# Mutational variants of a nanobody against a RelE/ParE-family toxin

## Target surface and starting design

The binder covers one face of the toxin, where a greasy patch on neighboring strands and an adjoining loop is bordered by charged and polar residues. The target is a RelE/ParE-family toxin of a type II toxin-antitoxin system, from the Terrabacteria group. All structures and outcomes given here are computed, and none has been measured.

Target sequence: MSAWRIKVSHEATSALRRLDRNTQERMKKAIDRLGLDPSPGPGKDIRPVHGVEGLLRLRVGDWRILFTLNKLDREVFILAVRPRGQAYRNT

Starting nanobody sequence: QVQLVESGGGLVQAGGTLKLSCAASGSISSFFYMAWYRQAPGKQRELVASIFSYDYISYADSVKGRFTISKDNAENTLYLRMNSLKPEDTAVYYCKAARFRGDRILAYWGQGTQVTVSS

Backbone model:
Amino acid sequence: MSAWRIKVSHEATSALRRLDRNTQERMKKAIDRLGLDPSPGPGKDIRPVHGVEGLLRLRVGDWRILFTLNKLDREVFILAVRPRGQAYRNT
Amino acid sequence: QVQLVESGGGLVQAGGTLKLSCAASGSISSFFYMAWYRQAPGKQRELVASIFSYDYISYADSVKGRFTISKDNAENTLYLRMNSLKPEDTAVYYCKAARFRGDRILAYWGQGTQVTVSS
């Protein structure tokens, strides 16, 4: 099985650039792993985003990577990198 | 709140062309996602085409090469140009948009426009 091509949006690139170097390296490794197998599964911490078909999220520490897949072109599009929501802090 | 209103549907012969419009009551530049869905009688609503931020576009396999999604930020309108129409494209077509609100996502749907393709 060939790896998936990774594309990163301008917004996600800007967000990554603002992170400290160690966090950037963790995020880069997580994104590279998506290119090997971006599908949800046990132990991958990848979930669908409710309300937007085809949008997925990967949790990396205090951050979420929002992405979508183009299965026909075998491509992962990294849409955004956002901090985890405040609702999770209360649970 | 944002309203989405579809137009441009109608009756067309197989092989024909239609252009659907989805006019938004506010700026579409605030949406990270806009899409066209369709629902044929007795079937579940299905994604037809989507556009994410920075014009990342995807199509359902059944329409690839025949349909083109686009948007015009100045006119606050999403489009679907449909070429080489087939009877199986007959459905109500819906516009959908989504934006971030804090750490939540708000989604909006239009009421739909009917497309009927005769053989």

Both chains are numbered sequentially from their first residue, so the nanobody numbers do not follow an antibody scheme.

The target's strand residues Leu66, Thr68, Phe77, Leu79 and Ala80 and its loop residues Val52 and Leu55 formed the mostly nonpolar center. Glu11, Glu75 and Arg82 lay around it. In the starting binder, Phe32, Tyr33, Phe52 and Phe100 filled the center. Tyr54 and Tyr56 reached toward the rim, and Lys96 hydrogen-bonded to the backbone of the target's Gly51. In the framework, Tyr37 and Leu47 packed against the target's Glu53.

## Tyr56→Met/Asp103→Asn/Ala107→Val

Binder Tyr56, in CDR2, packed on target Thr68 and Phe77 and hydrogen-bonded to Glu75. In CDR3, Asp103 packed on Gly85, while Ala107 only grazed Gly51. Against the starting design, this variant was predicted to be advantageous, and it became the running best. Met56 kept only Phe77, Asn103 moved to Pro83, and Val107 brushed Val52 as well as Gly51. Elsewhere, binder Tyr37 gained a hydrogen bond to target Glu53. The contacts do not show which mutation helped, though valine's larger nonpolar side chain may have suited the loop.

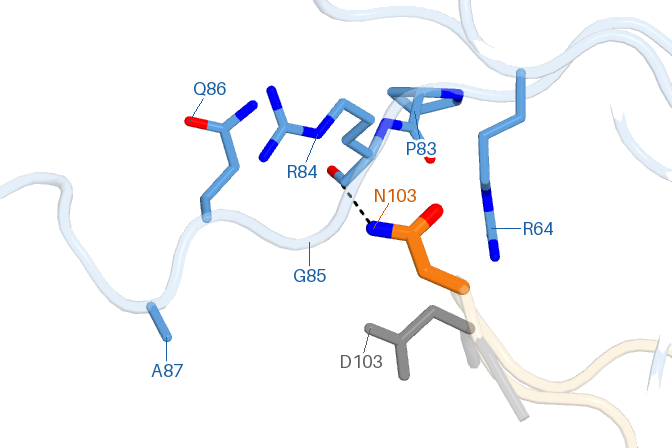
Close-up of Asp103→Asn near target residues Arg64, Pro83 and Gly85, with the old side chain gray, the new one orange and the target's residues blue. These views use one predicted model apiece and draw its polar contacts as dashes; some don't hold up in repeat predictions, and the text doesn't count them.

## Phe52→Thr/Phe100→Val

Phe52 (CDR2) lay across target Val52, Gly54, Leu55, Thr68 and Leu79. Phe100 (CDR3) packed on Leu66, Ala80 and Arg82. Relative to the running best, the double variant was computed to be strongly unfavorable, and it was dropped. No reliable placement was predicted for it, so its new contacts cannot be read. A likely reason is the loss of two large aromatic side chains from a nonpolar surface, but the two losses were not separated.

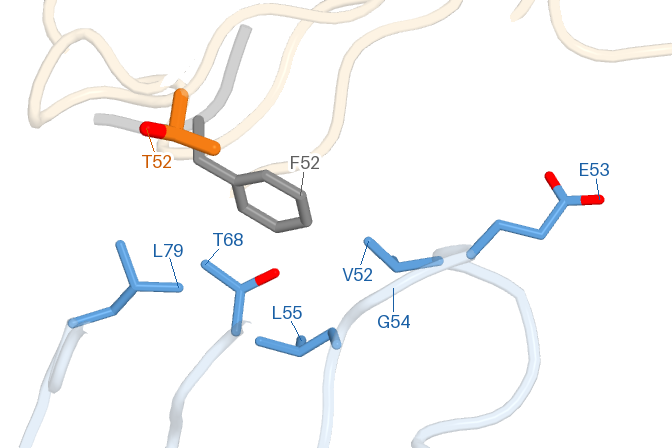
Close-up of Phe52→Thr, with the variant laid onto the earlier design's pose, near target residues Val52, Leu55, Thr68 and Leu79.

## Ile105→Thr/Val107→Glu

These two CDR3 residues made only light contact. Ile105 grazed target Val49, Val52 and Leu55, and Val107 grazed Gly51 and Val52. The variant was inferior to the running best by a wide margin in the score and was not kept. Its pose was also too uncertain to interpret. Placing a polar and a charged side chain beside nonpolar loop residues probably cost more than the light contacts suggest.

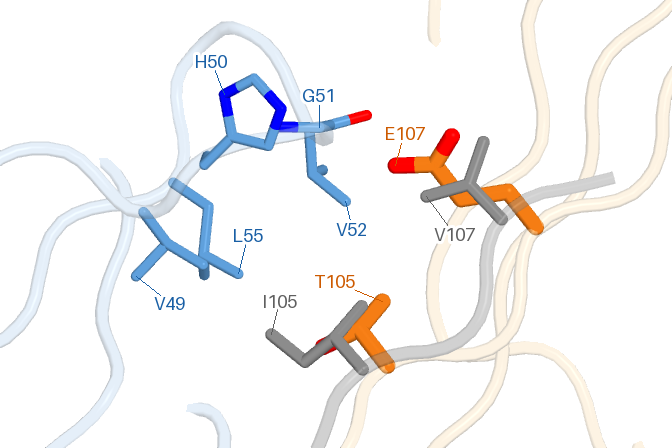
Close-up of Ile105→Thr and Val107→Glu near target residues Val49, Gly51, Val52 and Leu55.

## Tyr33→Val/Phe52→Met/Tyr54→His/Asn103→Ser

Tyr33 (CDR1) packed on target Val52, and Phe52 covered its five-residue patch. Tyr54 packed on Ser9, His10 and Phe77 and hydrogen-bonded to the backbone of Glu11, while Asn103 packed on Pro83. The combination was expected to hurt badly compared with the running best, which stayed in place. Met52 kept only Thr68, Val33 merely grazed Val52, and His54 had no lasting contact. Ser103 gained a backbone hydrogen bond to Arg64. The shrunken nonpolar contact at position 52 is a plausible contributor, but four mutations arrived together.

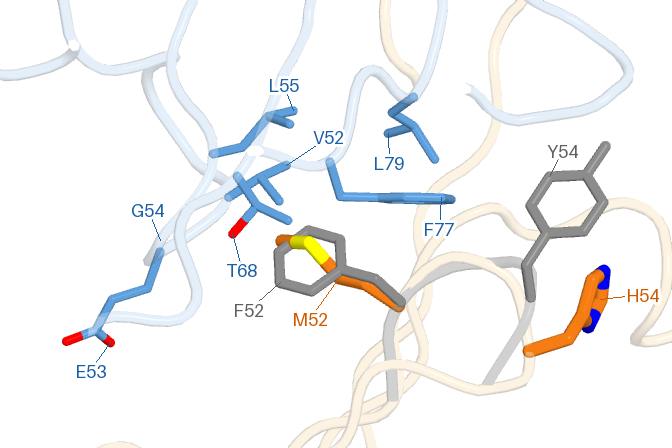
Close-up of Phe52→Met and Tyr54→His near target residues Val52, Leu55, Thr68, Phe77 and Leu79.

## Phe52→Trp/Tyr54→Asn/Ile57→Thr/Arg104→Asp

Phe52 and Tyr54 began with the contacts just described, while Ile57 and Arg104 had no steady target contact. This variant was predicted to be advantageous over the running best and replaced it. Trp52 held all five of its predecessor's target residues. Asn54 kept Phe77 but gave up Ser9, His10 and the bond to Glu11. Binder Phe32 now also packed on Leu79, and Met56 shifted from Phe77 to Leu69 and Asn70. Tryptophan's broad aromatic surface may have suited the patch, although the gain cannot be assigned to it alone.

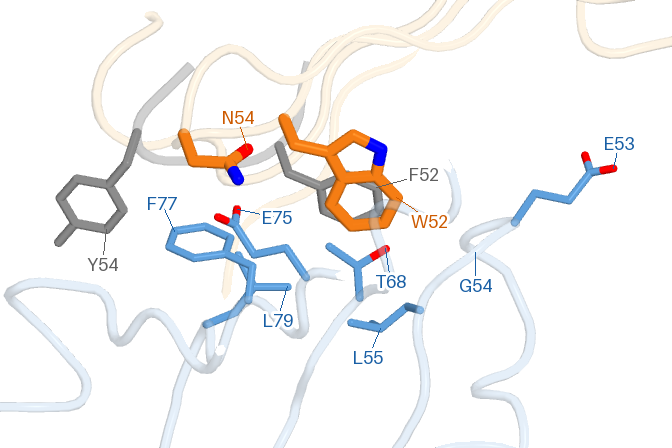
Close-up of Phe52→Trp and Tyr54→Asn near target residues Gly54, Leu55, Thr68, Phe77 and Leu79.

## Tyr33→Gly/Met56→Tyr/Asp104→Glu

Tyr33 packed on target Val52, Met56 packed on Leu69 and Asn70, and Asp104 touched nothing steadily. By the score, the variant was inferior to the running best, which was retained. Tyr56 recovered its hydrogen bond to Glu75 and packed on Thr68, Asn70 and Phe77, and Glu104 formed a salt bridge with Arg89. Gly33, however, lost Val52, and binder Phe100 lost Leu79. The missing side chain at position 33 may have outweighed the new polar contacts.

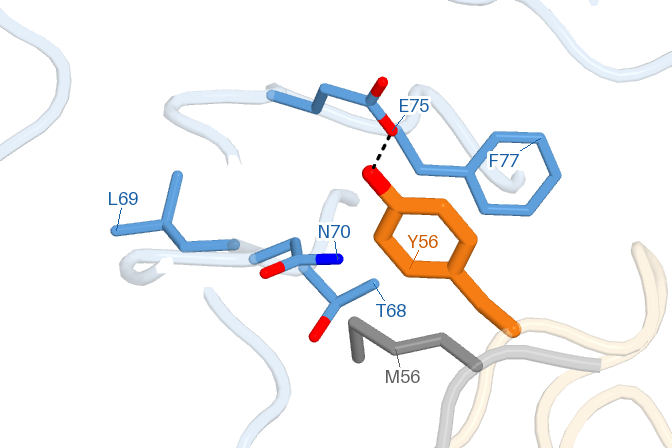
Close-up of Met56→Tyr near target residues Thr68, Leu69, Asn70, Glu75 and Phe77.

## Asn54→Pro/Met56→Tyr/Asp104→Glu

Here Asn54 packed on target Phe77, Met56 lay on Leu69 and Asn70, and Asp104 was again without steady contact. The change was predicted to be tolerated, scoring about level with the running best, and was not carried forward. Tyr56 hydrogen-bonded to Asn70 and Glu75, but Pro54 lost Phe77, and Glu104 found no partner this time. Gains at position 56 may have offset losses elsewhere, including contacts of binder Phe100 with Leu79 and Ala80.

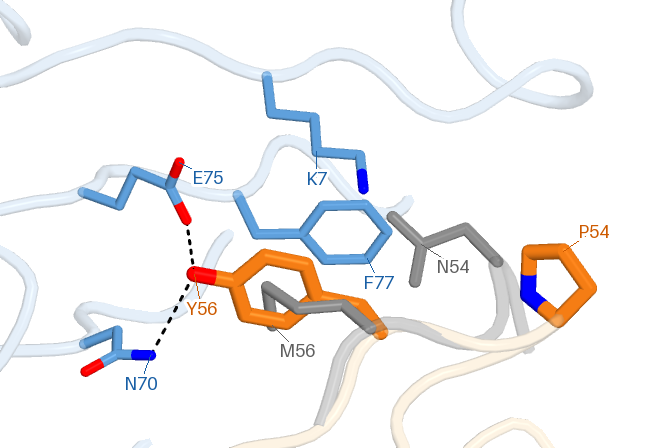
Close-up of Met56→Tyr and Asn54→Pro, with the old binder laid onto the new pose, near target residues Lys7, Asn70, Glu75 and Phe77.

## Trp52→Leu/Met56→Phe/Asp104→Leu

Trp52 spanned target Val52, Gly54, Leu55, Thr68 and Leu79; Met56 packed on Leu69 and Asn70; Asp104 made no steady contact. Measured against the running best, the variant was computed to be highly unfavorable and was set aside. Leu52 retained only Thr68, and Phe56 only Asn70, while Leu104 packed on Ala87. Leucine is nonpolar but much smaller than tryptophan, which probably left the patch poorly covered.

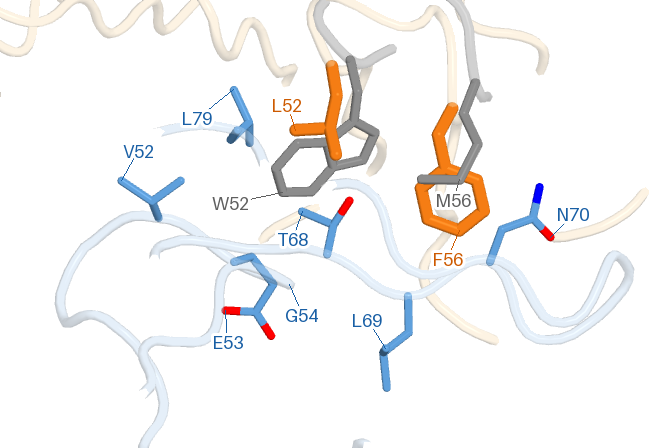
Close-up of Trp52→Leu and Met56→Phe near target residues Val52, Gly54, Thr68, Asn70 and Leu79.

## Trp52→Tyr/Ala98→Pro/Arg101→Asn/Ile105→Pro

Trp52 held the same broad patch. In CDR3, Ala98 grazed target Val52, Ile105 grazed Val49, Val52 and Leu55, and Arg101 had no steady contact. The variant was predicted to be severely damaging, and the running best was unchanged. No trustworthy pose emerged. The two prolines may have disturbed the CDR3 loop, since proline restricts the backbone, so the result says little about Tyr52 itself.

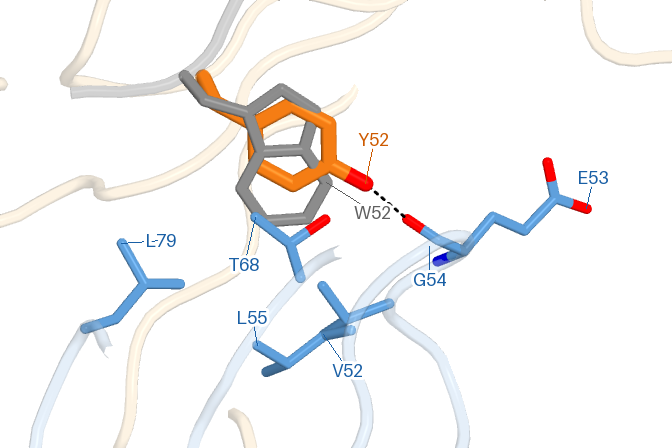
Close-up of Trp52→Tyr near target residues Val52, Gly54, Leu55, Thr68 and Leu79.

## Phe100→Met/Gly102→Asn

Phe100 packed on target Leu66, Leu79, Ala80 and Arg82, and the backbone of Gly102 hydrogen-bonded to Arg82. This pair was expected to hurt relative to the running best and was not adopted. Met100 kept every contact except Leu79, whereas Asn102 lost the hydrogen bond and only skimmed Arg82. Either loss could have contributed.

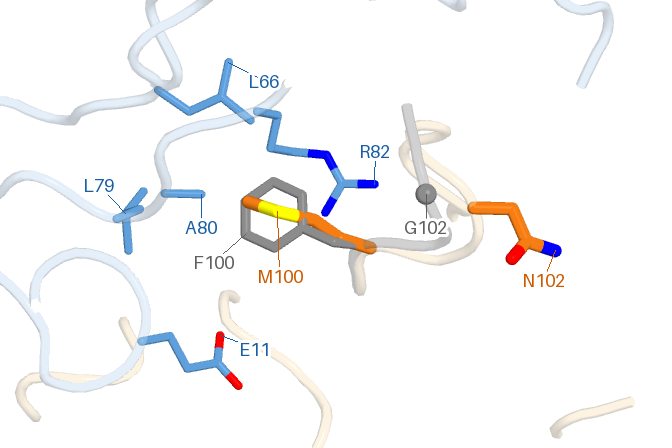
Close-up of Phe100→Met and Gly102→Asn near target residues Leu66, Leu79, Ala80 and Arg82.

## Asn54→Leu/Met56→Arg/Phe100→Asp/Val107→Ser

Asn54 packed on target Phe77, Met56 on Leu69 and Asn70, and Phe100 on Leu66, Leu79, Ala80 and Arg82. Val107 grazed Gly51 and Val52. The score placed this variant far below the running best, which was kept. The predicted placement was unreliable. A charged aspartate in place of Phe100 would fit poorly among nonpolar residues, a likely but not isolated cause.

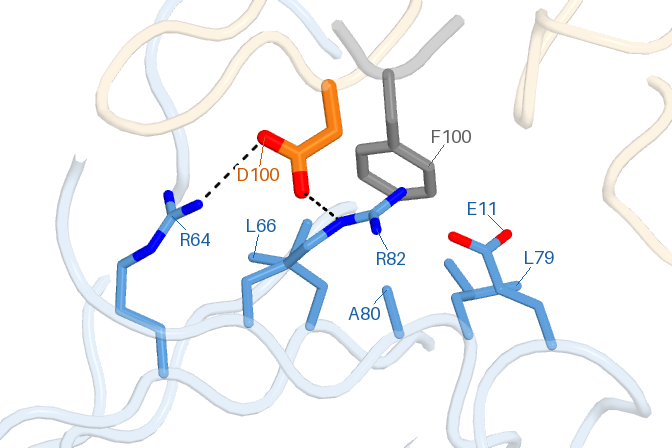
Close-up of Phe100→Asp near target residues Leu66, Leu79, Ala80 and Arg82.

## Phe32→Tyr/Ser53→Val

Phe32 (CDR1) packed on target Val52, Leu55 and Leu79, and Ser53 (CDR2) grazed Phe77 and Leu79. Compared with the running best, the variant was predicted to be markedly damaging and was rejected. Tyr32 lost Val52 but kept both leucines, and Val53 packed on Phe77. These modest changes do not explain so large a drop.

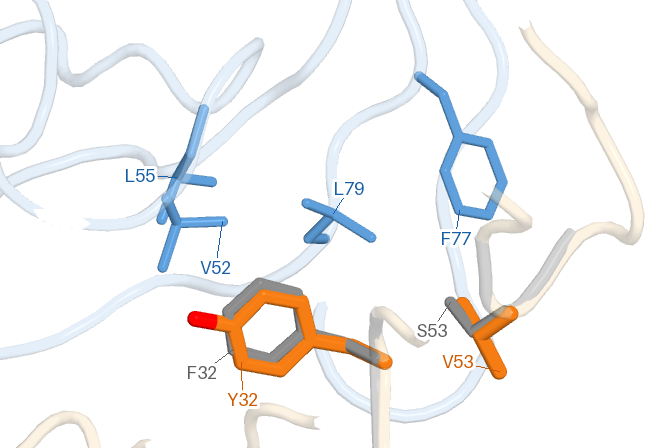
Close-up of Phe32→Tyr and Ser53→Val near target residues Val52, Leu55, Phe77 and Leu79.

## Ser53→Glu/Leu106→Ala

Ser53 grazed target Phe77 and Leu79, and Leu106 in CDR3 had no steady contact. The variant was superior to the running best by the score and took its place. Glu53 packed on both Phe77 and Leu79, and Ala106 still touched nothing. The longer side chain at position 53 probably added contact, though any effect of Leu106→Ala was not separated.

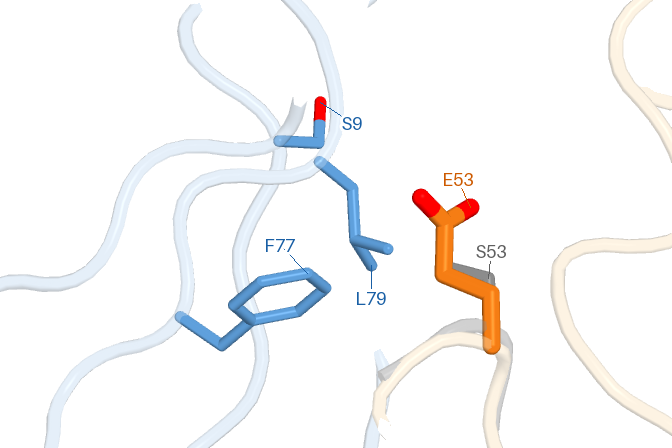
Close-up of Ser53→Glu near target residues Ser9, Phe77 and Leu79.

## Tyr33→Thr/Glu53→Asp

Tyr33 packed on target Val52, and binder Glu53 packed on Phe77 and Leu79. The pair was computed to be strongly unfavorable against the running best, and neither mutation was retained. Thr33 and Asp53 only grazed the surface, and binder Phe100 lost Leu79. Aspartate keeps the charge of glutamate but is shorter, which may explain the weaker packing at position 53.

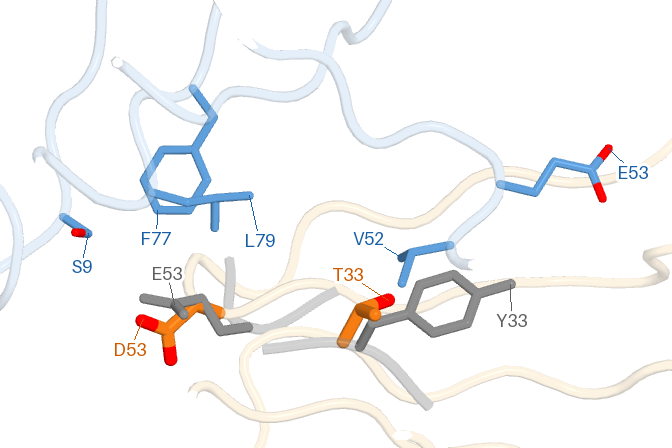
Close-up of Glu53→Asp and Tyr33→Thr near target residues Ser9, Val52, Phe77 and Leu79.

## Tyr33→Val/Asp55→Gly

Tyr33 again packed on target Val52, while Asp55 (CDR2) had no steady contact. This variant was predicted to be tolerated, with no clear difference from the running best, which remained the reference. Val33 only grazed Val52, and Gly55 made no steady contact. Valine is smaller than tyrosine but still nonpolar, which may be enough beside Val52.

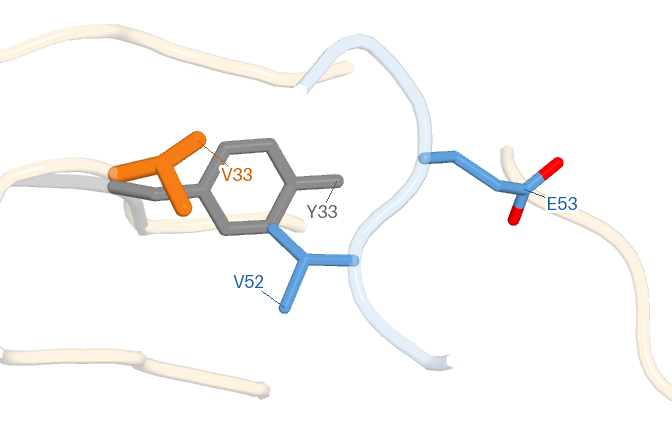
Close-up of Tyr33→Val near target residues Val52 and Glu53.

## Tyr33→Val/Glu53→Ile/Met56→Tyr/Asn103→Asp

Tyr33 packed on target Val52, Glu53 on Phe77 and Leu79, and Met56 on Leu69 and Asn70. Asn103 packed on Pro83 and made a backbone hydrogen bond to Arg64. Together the four mutations were computed to be neutral against the running best, and they were not carried forward. Ile53 kept Phe77, Tyr56 kept Asn70, and Asp103 kept the backbone bond but lost Pro83. Val33 grazed Val52. The contacts thinned without a predicted penalty, and they do not show why.

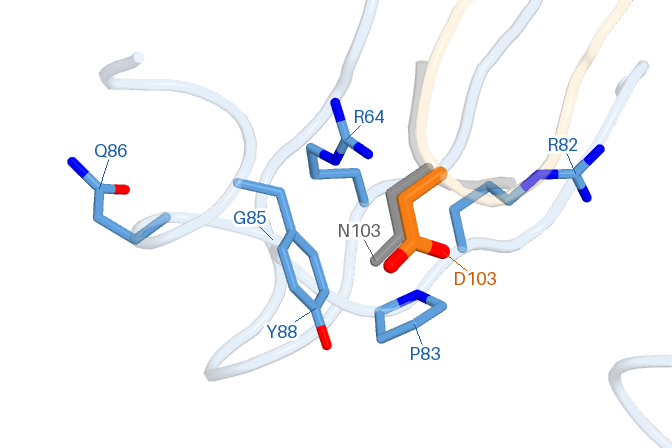
Close-up of Asn103→Asp near target residues Arg64, Arg82, Pro83 and Gly85.

## Glu53→Met/Asn54→Met/Lys96→Tyr

Glu53 packed on target Phe77 and Leu79, Asn54 packed on Phe77, and Lys96 (CDR3) hydrogen-bonded to the backbone of Gly51. The variant was predicted to be damaging relative to the running best, which was left unchanged. Met53 kept only Leu79, Met54 added Ser9 to Phe77, and Tyr96 preserved the bond to Gly51. Binder Phe32 and Phe100 both lost Leu79, so weaker coverage of that residue is one possible reason.

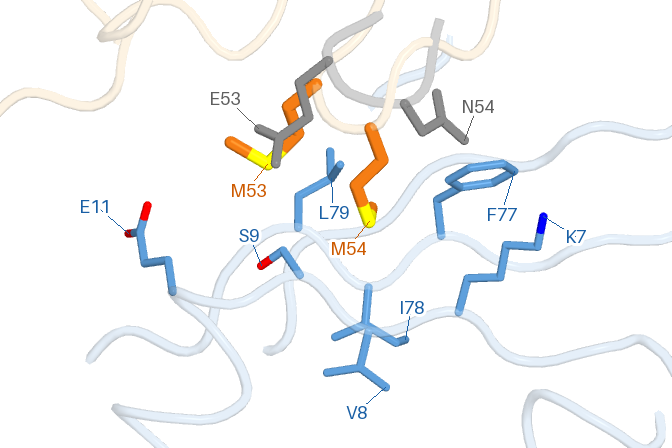
Close-up of Asn54→Met and Glu53→Met near target residues Ser9, Glu11, Phe77 and Leu79.

## Overall best design

The best design overall was the Ser53→Glu/Leu106→Ala variant, which also carried the mutations of the two earlier advances. It was predicted to be far superior to the starting nanobody, with a confidently modelled interface.

Final nanobody sequence: QVQLVESGGGLVQAGGTLKLSCAASGSISSFFYMAWYRQAPGKQRELVASIWENDMTSYADSVKGRFTISKDNAENTLYLRMNSLKPEDTAVYYCKAARFRGNDIAVYWGQGTQVTVSS

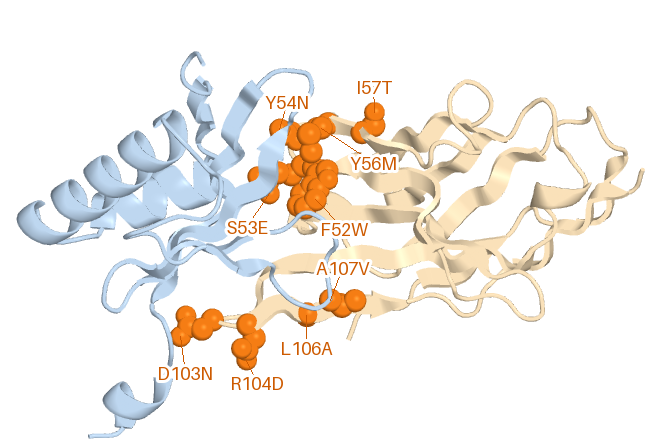
The whole final complex, with the target pale blue, the binder pale orange and the side chains that differ from the start shown as orange spheres.

## What this target wants from a binder

The predictions favored large aromatic side chains over the target's nonpolar center. Position 52 was best served by tryptophan, across Gly54, Leu55, Thr68 and Leu79. Threonine, methionine, leucine and tyrosine there all appeared in heavily penalized variants, though always with other mutations. Phenylalanine was likewise favored at position 100, against Leu66, Leu79, Ala80 and Arg82; valine, methionine and aspartate all came with losses. Phe32 belongs to the same cluster, but its only substitution, tyrosine, was tested alongside another mutation.

Around this core, the demands differed. Position 33 accepted valine beside Val52 in two neutral variants, while glycine and threonine occurred only in worse ones. At position 53, glutamate was favored for its reach to Phe77 and Leu79, and isoleucine was tolerated in one combination. Position 56 accepted methionine or tyrosine, whereas phenylalanine and arginine appeared only in poor combinations.

In CDR3, the predictions favored keeping Gly102, whose backbone bonds to Arg82, and Lys96, which bonds to the backbone of Gly51. Ile105 and Val107 touch the target lightly, yet polar or charged replacements there always accompanied large losses. The safest course is to avoid shrinking the aromatic core, placing charge within it, or putting proline into CDR3, while remembering that most of these effects were never isolated.